Reading the interface of a minibinder for a UPF0122 protein

The starting design is an 83-residue minibinder that rests two helices against the UPF0122 protein DBY25_05265, from Eubacteriales.

Target sequence: MKGKDLNIALLFDFYGEMLTDKQKDVIDLYYNEDLSLAEIAEHEGISRQGVRDNIKRGESYLLELEEKLHFVENDRALRRMLSEVNELAGAIYTVNDKYVYDNRIKELSLQICKLVERYGEEEES

Starting binder: GIKRVNELATALDLIVQLIAANARNIAKNKKLLAERGGEMTEAEKAKARRSIRHSAYLIKLLKANYGMVEDKYLAEMAKVGLN

Here is the predicted structure of the unmutated complex.
């Protein structure tokens, strides 16, 4: 990594549409396409200083939005909680499969796992 | 207090703005695919489709988040006697 802040890439994923078009394009190239400042400047037809300014201003706004909304922090906490729920549902499925043999318990534990999976699939797709 | 009420009101406004920005992104990419799709590579089209799906997902999350923040806003308003 060229000293890029991985936290900014995550903020961009959630808040990027609040940026100006130029800021969005430049930050996308820098963090997601991993281009150098010089490569971005050539690609966007602006100076290297202009690229640097767009990145700095965009990063500052992304951080400001997160400070006011905490959307990314809350989403990460929710994802951790859902992972724990999935682990427990899997454990319930296993205990039932080995010792209890109740079809209602089987179906419910599988439904919980599928709900957690669907949440992750929607984000990835 | 009043400061907390104002912070929650600002958050609600920003959530609405973020929903609108993502809705515009969806409309822009759908228009691009419909009007310029024949001129785009498969990679470019796939990126546009992923952007649409991502923005749609964010709008779903933002609407849920709006409701939770609104509940906090109304509760804080009641606590300070403004509702």
């Amino acid at each position: 990594m060229k000293g890029k802040d991985l936290n900014i890439a995550l903020l961009f994923d959630f808040y990027g549409e609040m940026l100006t078009d130029k800021q969005k394009d430049v930050i996308d190239l820098y963090y997601n396409e991993d281009l150098s400042l010089a490569e971005i400047a050539e690609h966007e037809g602006i100076s290297r200083q202009g690229v640097r300014d767009n990145i700095k201003r965009g990063e500052s706004y992304l951080l400001e939005l997160e400070e006011k909304l905490h959307f990314v922090e809350n989403d990460r906490a929710l994802r951790r909680m859902l992972s724990e729920v999935n682990e427990l549902a899997g454990a319930i499925y296993t205990v039932n499969d080995k010792y209890v043999y109740d079809n209602r318990i089987k179906e419910l534990s599988l439904q919980i796992c599928k709900l957690v999976e669907r949440y992750g699939e929607e984000e990835e797709s | 207090g009043i400061k907390r009420v104002n912070e929650l009101a600002t958050a609600l406004d920003l959530i609405v703005q973020l929903i609108a920005a993502n809705a515009r992104n969806i409309a822009k990419n759908k228009k691009l695919l419909a009007e310029r799709g024949g001129e785009m590579t498969e990679a470019e089209k796939a990126k546009a489709r992923r952007s649409i799906r991502h923005s749609a997902y964010l709008i779903k999350l933002l609407k849920a988040n709006y409701g939770m923040v609104e509940d906090k806003y109304l509760a804080e308003m009641a606590k300070v006697g403004l509702n």

On the binder's first helix, L14, I15, Q17 and L18 cover a largely greasy patch formed by target Y15, M18, L65, K68 and L69, while A21, N22 and N25 line up along target E17. On the second helix, L58 meets target F14, and L61, L62 and N65 gather around target F71. Binder H54 hydrogen-bonds to target D13, and binder R53 and Y57 reach the target's acidic C-terminal tail.

All structures and outcomes here are computed by a prediction model, not measured in an assay. Each design mutates the current lead, the best binder so far, and is compared with it.

1. A21E+N22H changes two first-helix residues that both rest against target E17. The design is predicted to bind more weakly. Both new side chains still meet E17, so a glutamate now sits beside a glutamate. Charge repulsion is a plausible cause, though the histidine may share the blame.

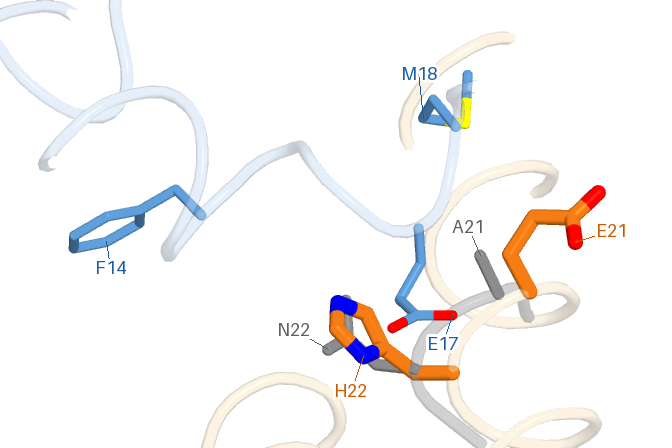
A21E+N22H near target F14, E17 and M18, with old side chains in gray, new ones in orange and target residues in blue. Throughout, dashed lines are the polar contacts of just the one model drawn; some don't hold up in repeat predictions, and the text doesn't count them.

2. A11L enlarges a first-helix alanine that only grazes target K68 and L69. Predicted binding is about the same, and the mutation is not kept. The modelled pose changes, however, with L11 against target V85, I112 and L115. This result therefore says little about how leucine fits the original site.

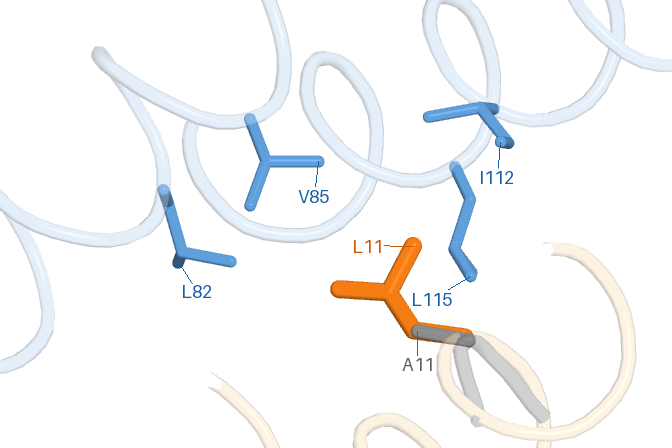
A11L with target L82, V85, I112 and L115, the old binder laid onto the new pose.

3. L14F+S55P replaces the leucine lying against target L65, K68 and L69, along with a second-helix serine that brushes target E17. Predicted binding is far weaker, and the model finds no reliable placement for the binder. Proline can break a helix and phenylalanine may crowd the patch, but their effects cannot be separated here.

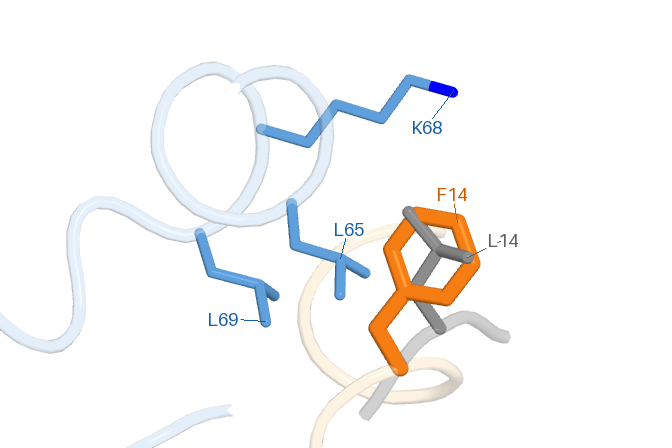
L14F beside target L65, K68 and L69.

4. L14K puts a charged side chain in place of that same leucine, next to target L65, K68 and L69. The prediction hardly moves, so the starting design stays in front. K14 retains only the contact with L69. Perhaps lysine's hydrocarbon stem substitutes for leucine while its charged tip reaches water.

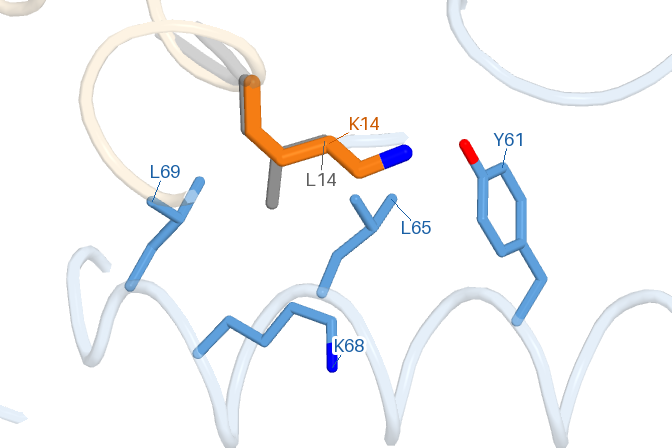
L14K among target Y61, L65, K68 and L69.

5. Y57H swaps the second-helix tyrosine that leans on target E122 and E123. The design is expected to bind about as well as the current lead and is set aside. H57 hydrogen-bonds to both the side chain and backbone of E123, and binder H54 settles against target D13. The smaller polar ring seems to trade one set of tail contacts for an equivalent one.

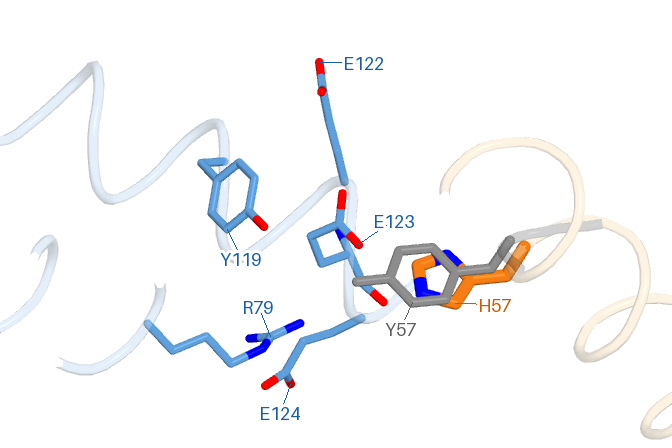
Y57H with target R79, Y119, E122, E123 and E124.

6. K28H+L61I alters a binder lysine close to the like-charged target K24 and a leucine that contacts target F71. Predicted binding is essentially unchanged, and neither mutation is kept. H28 has no lasting contact, while I61 leaves F71 and only skims target F14. Relief from repulsion may offset lost packing, or both changes may matter little.

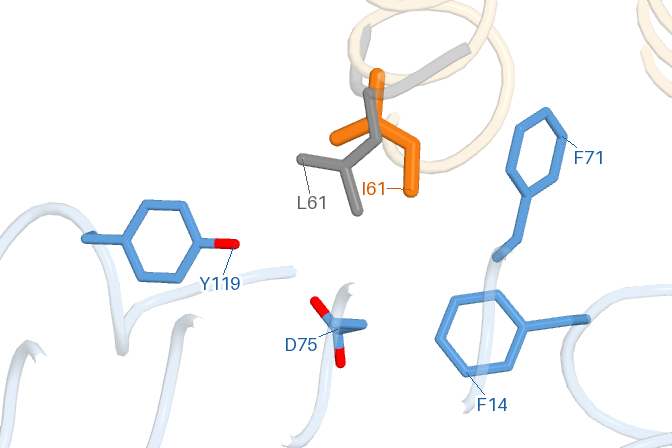
L61I near target F14, F71, D75 and Y119.

7. In A11I+K47R, both original residues sit at the fringe, A11 by target K68 and L69 and K47 by target D28. This pair is predicted to bind far more weakly, with no trustworthy pose. Isoleucine branches close to the backbone and may fit poorly, but such faint original contacts do not explain so large a loss.

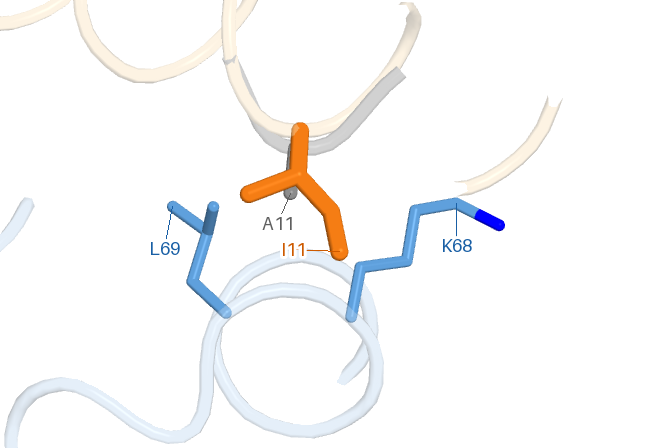
A11I next to target K68 and L69.

8. R50Y+H54K changes a second-helix arginine with no steady partner and the histidine that hydrogen-bonds to target D13. The design is predicted to bind more tightly and becomes the current lead. Y50 also lacks a steady partner, whereas K54 lies against D13 and forms a salt bridge with it. Lysine is more dependably positive than histidine, which likely suits the aspartate, although this design alone cannot divide the credit.

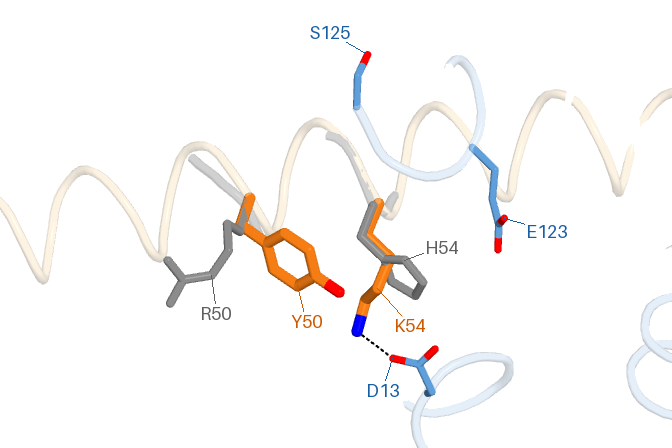
R50Y+H54K with target D13, E123 and S125.

9. Y57D puts a short acid where the current lead's tyrosine rests on target E123. Weaker binding is predicted. D57 only just reaches target S125, and around target F71, binder L61 loses contact while I15 gains it. Since histidine was tolerated here, the trouble may be losing the ring, adding negative charge near an acidic tail, or both.

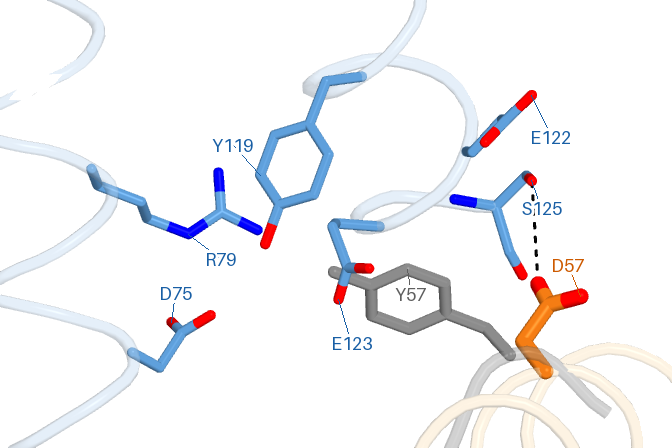
Y57D with target D75, R79, Y119, E122, E123 and S125.

10. N65Y enlarges a second-helix asparagine that makes only light contact with target F71 in the current lead. The model predicts tighter binding, and the mutation is carried forward alongside R50Y+H54K. Y65 lies against target F71 and N74 and hydrogen-bonds to the backbone of target L69, while binder Y57 picks up target E121. Tyrosine appears to suit this spot by offering both a broad ring for packing and a hydroxyl that reaches the backbone.

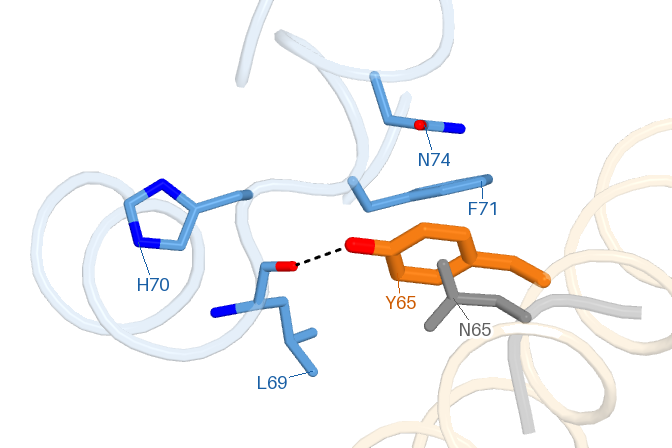
N65Y beside target L69, H70, F71 and N74.

11. N22D+S55Y changes residues on either helix that face target E17, N22 closely and S55 loosely. The result is predicted to bind more weakly. Y55 and binder N25 gain hydrogen bonds to E17, but D22 hardly meets it, and binder K54 loses its packing and backbone hydrogen bond with target D13. An acid beside E17, or a bulky neighbor disturbing K54, could outweigh the new bonds.

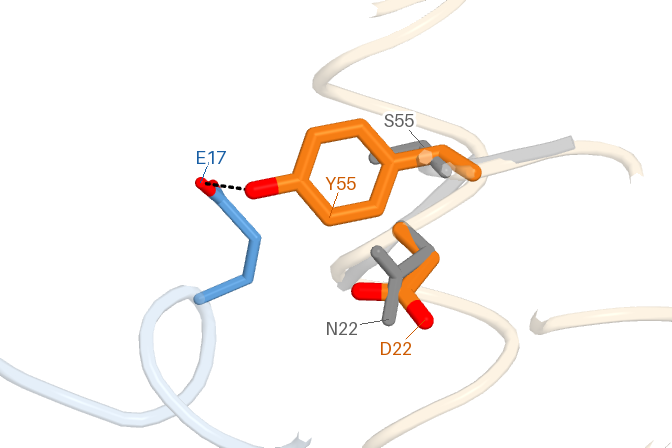
N22D+S55Y around target E17.

12. Y50R restores the original arginine in place of a tyrosine that just brushes target E122. Predicted binding holds level, so the current lead keeps Y50. R50 again finds no stable partner. The reversal is informative because it suggests that H54K supplied the gain in design 8.

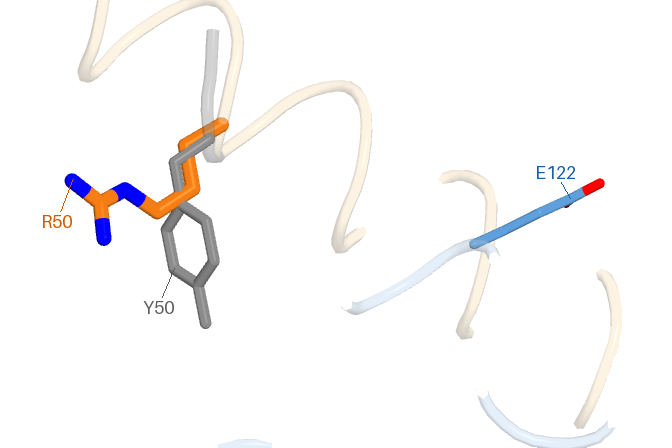
Y50R near target E122.

13. N22G+M68A trims the asparagine against target E17 and a second-helix methionine at the edge of target N74. Binding is predicted to be far weaker, and no dependable pose emerges. Glycine removes the side chain and tends to destabilize helices, while alanine could leave a gap in the binder's own packing. Either might contribute.

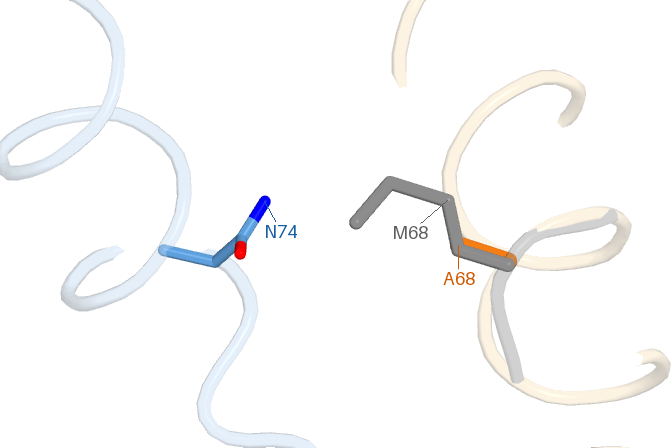
M68A near target N74, the variant laid onto the earlier design's pose.

14. S55N+Y57F changes the serine near target E17 and removes the hydroxyl from Y57, which by now hydrogen-bonds to target R79 and the Y119 backbone and contacts target E121 and E122. The design is expected to bind more weakly. F57 rests on target G120 without those hydrogen bonds, while binder N55 and N25 bond to E17 and binder K28 moves away from target K24. Losing the hydroxyl is a reasonable explanation, but S55N may also cost something.

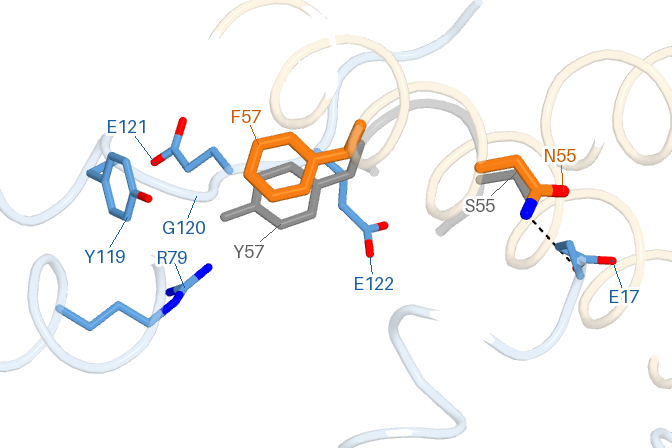
S55N+Y57F with target E17, R79, Y119, G120, E121 and E122.

15. M68Q replaces the methionine that grazes target N74 with a polar residue of similar length. Predicted affinity stays about where it was, and the current lead stands. Q68 grazes N74 too, and binder Y57 slips off target E121. This peripheral position does not seem to require a hydrophobic side chain.

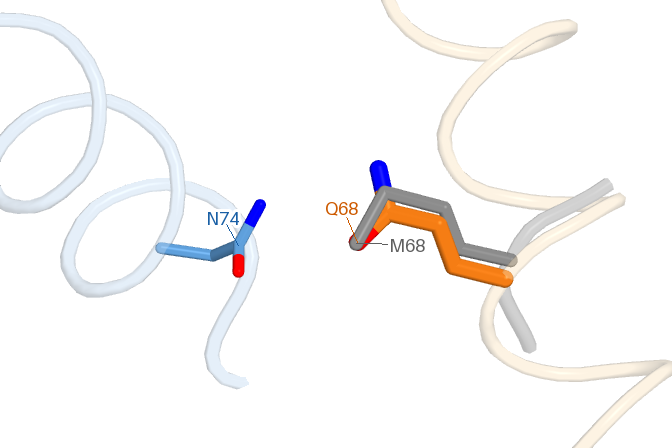
M68Q beside target N74.

16. L18I+A21Y reshapes the leucine nestled against target Y15 and M18 and enlarges the alanine facing target E17. The prediction is for far weaker binding, with no convincing arrangement of the complex. Isoleucine's different branching may spoil a snug fit, or tyrosine may be too large for the alanine's space.

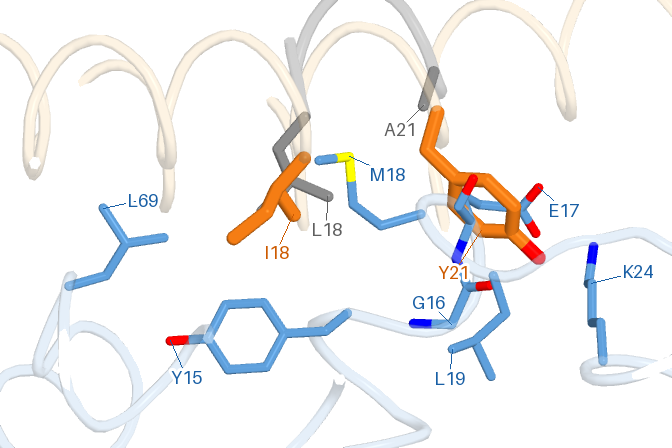
L18I+A21Y with target Y15, G16, E17, M18, L19, K24 and L69, the variant laid onto the earlier design's pose.

17. Q17E adds a negative charge to the first-helix residue lying along target M18. The design is predicted to bind about equally well and is not adopted. Binder E17 keeps the M18 contact, while binder R53 gains target E124 and Y57 loses target E121. The contact probably depends on the stem that glutamine and glutamate share.

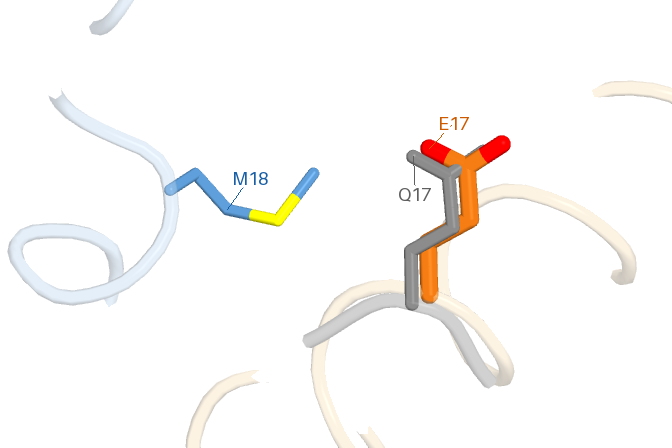
Q17E against target M18.

18. R53K+Y65K replaces an arginine that skims target E122 and the tyrosine that engages target L69, F71 and N74. Predicted binding weakens. K65 still touches F71 but loses N74 and the backbone hydrogen bond to L69. K53 only brushes target E124, and binder Y57 shifts from target E121 to E123. Given design 10, losing the tyrosine is the likelier cause, though it is not isolated here.

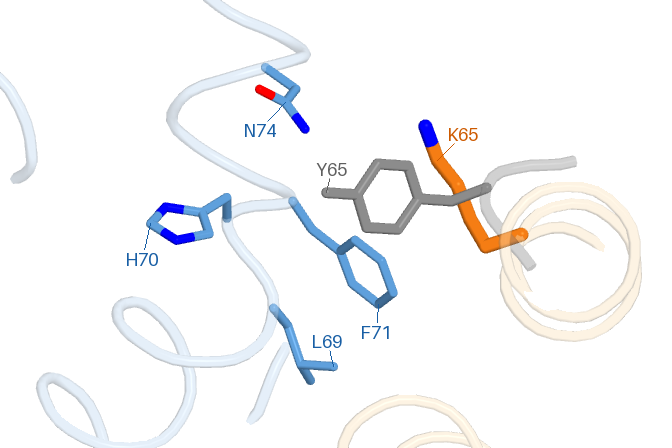
Y65K beside target L69, H70, F71 and N74.

19. K30E reverses the charge of a first-helix residue with no regular target contact. No real change in binding is predicted, and the mutation is dropped. E30 stays clear of the target as well, which probably explains why its charge matters so little.

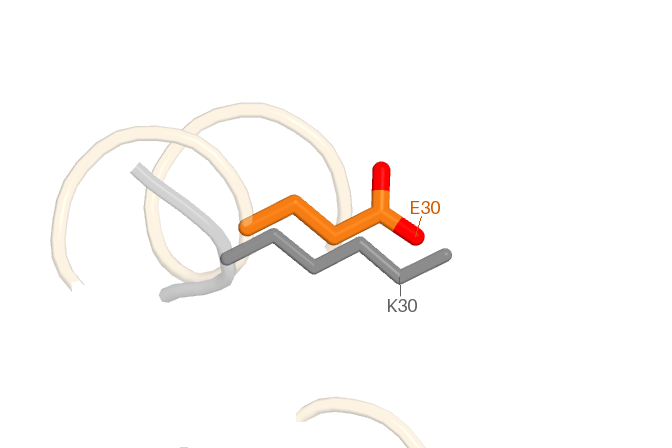
K30E, with no target residue close enough to draw.

The best design overall is design 10, which carries R50Y+H54K+N65Y. It is predicted to bind far more tightly than the start, and its interface is modelled with confidence.

Final binder: GIKRVNELATALDLIVQLIAANARNIAKNKKLLAERGGEMTEAEKAKARYSIRKSAYLIKLLKAYYGMVEDKYLAEMAKVGLN

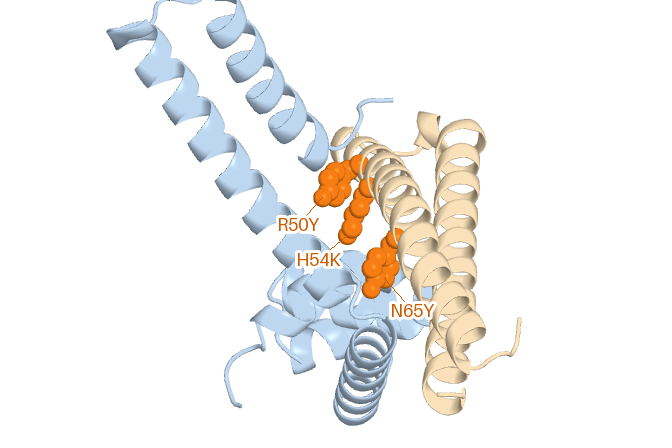
The whole final complex, with the target in pale blue, the binder in pale orange and side chains that differ from the start as orange spheres.

For this target, the predictions favor a hydrophobic center with well-matched polar contacts around it. Binder L14, I15 and L18 cover the patch around target M18 and L69, L58 meets target F14, and L61 and L62 meet target F71. The best-supported additions are lysine at binder position 54, pairing with target D13, and tyrosine at 65, packing against target F71 and bonding to the L69 backbone. Position 57 appears to favor a ring that can hydrogen-bond, such as tyrosine. Binder K47 also forms a salt bridge with target D28 in the final model, though its value is not tested alone. Binder positions 30 and 50 look permissive, and K14, E17 and Q68 are each tolerated in the binder.

The predictions argue against aspartate at binder position 57. More tentatively, because the evidence comes from paired mutations, they favor keeping L18, a small residue at 21 and asparagine at 22, and avoiding acids or bulky rings facing target E17, as well as proline or glycine within the binding helices.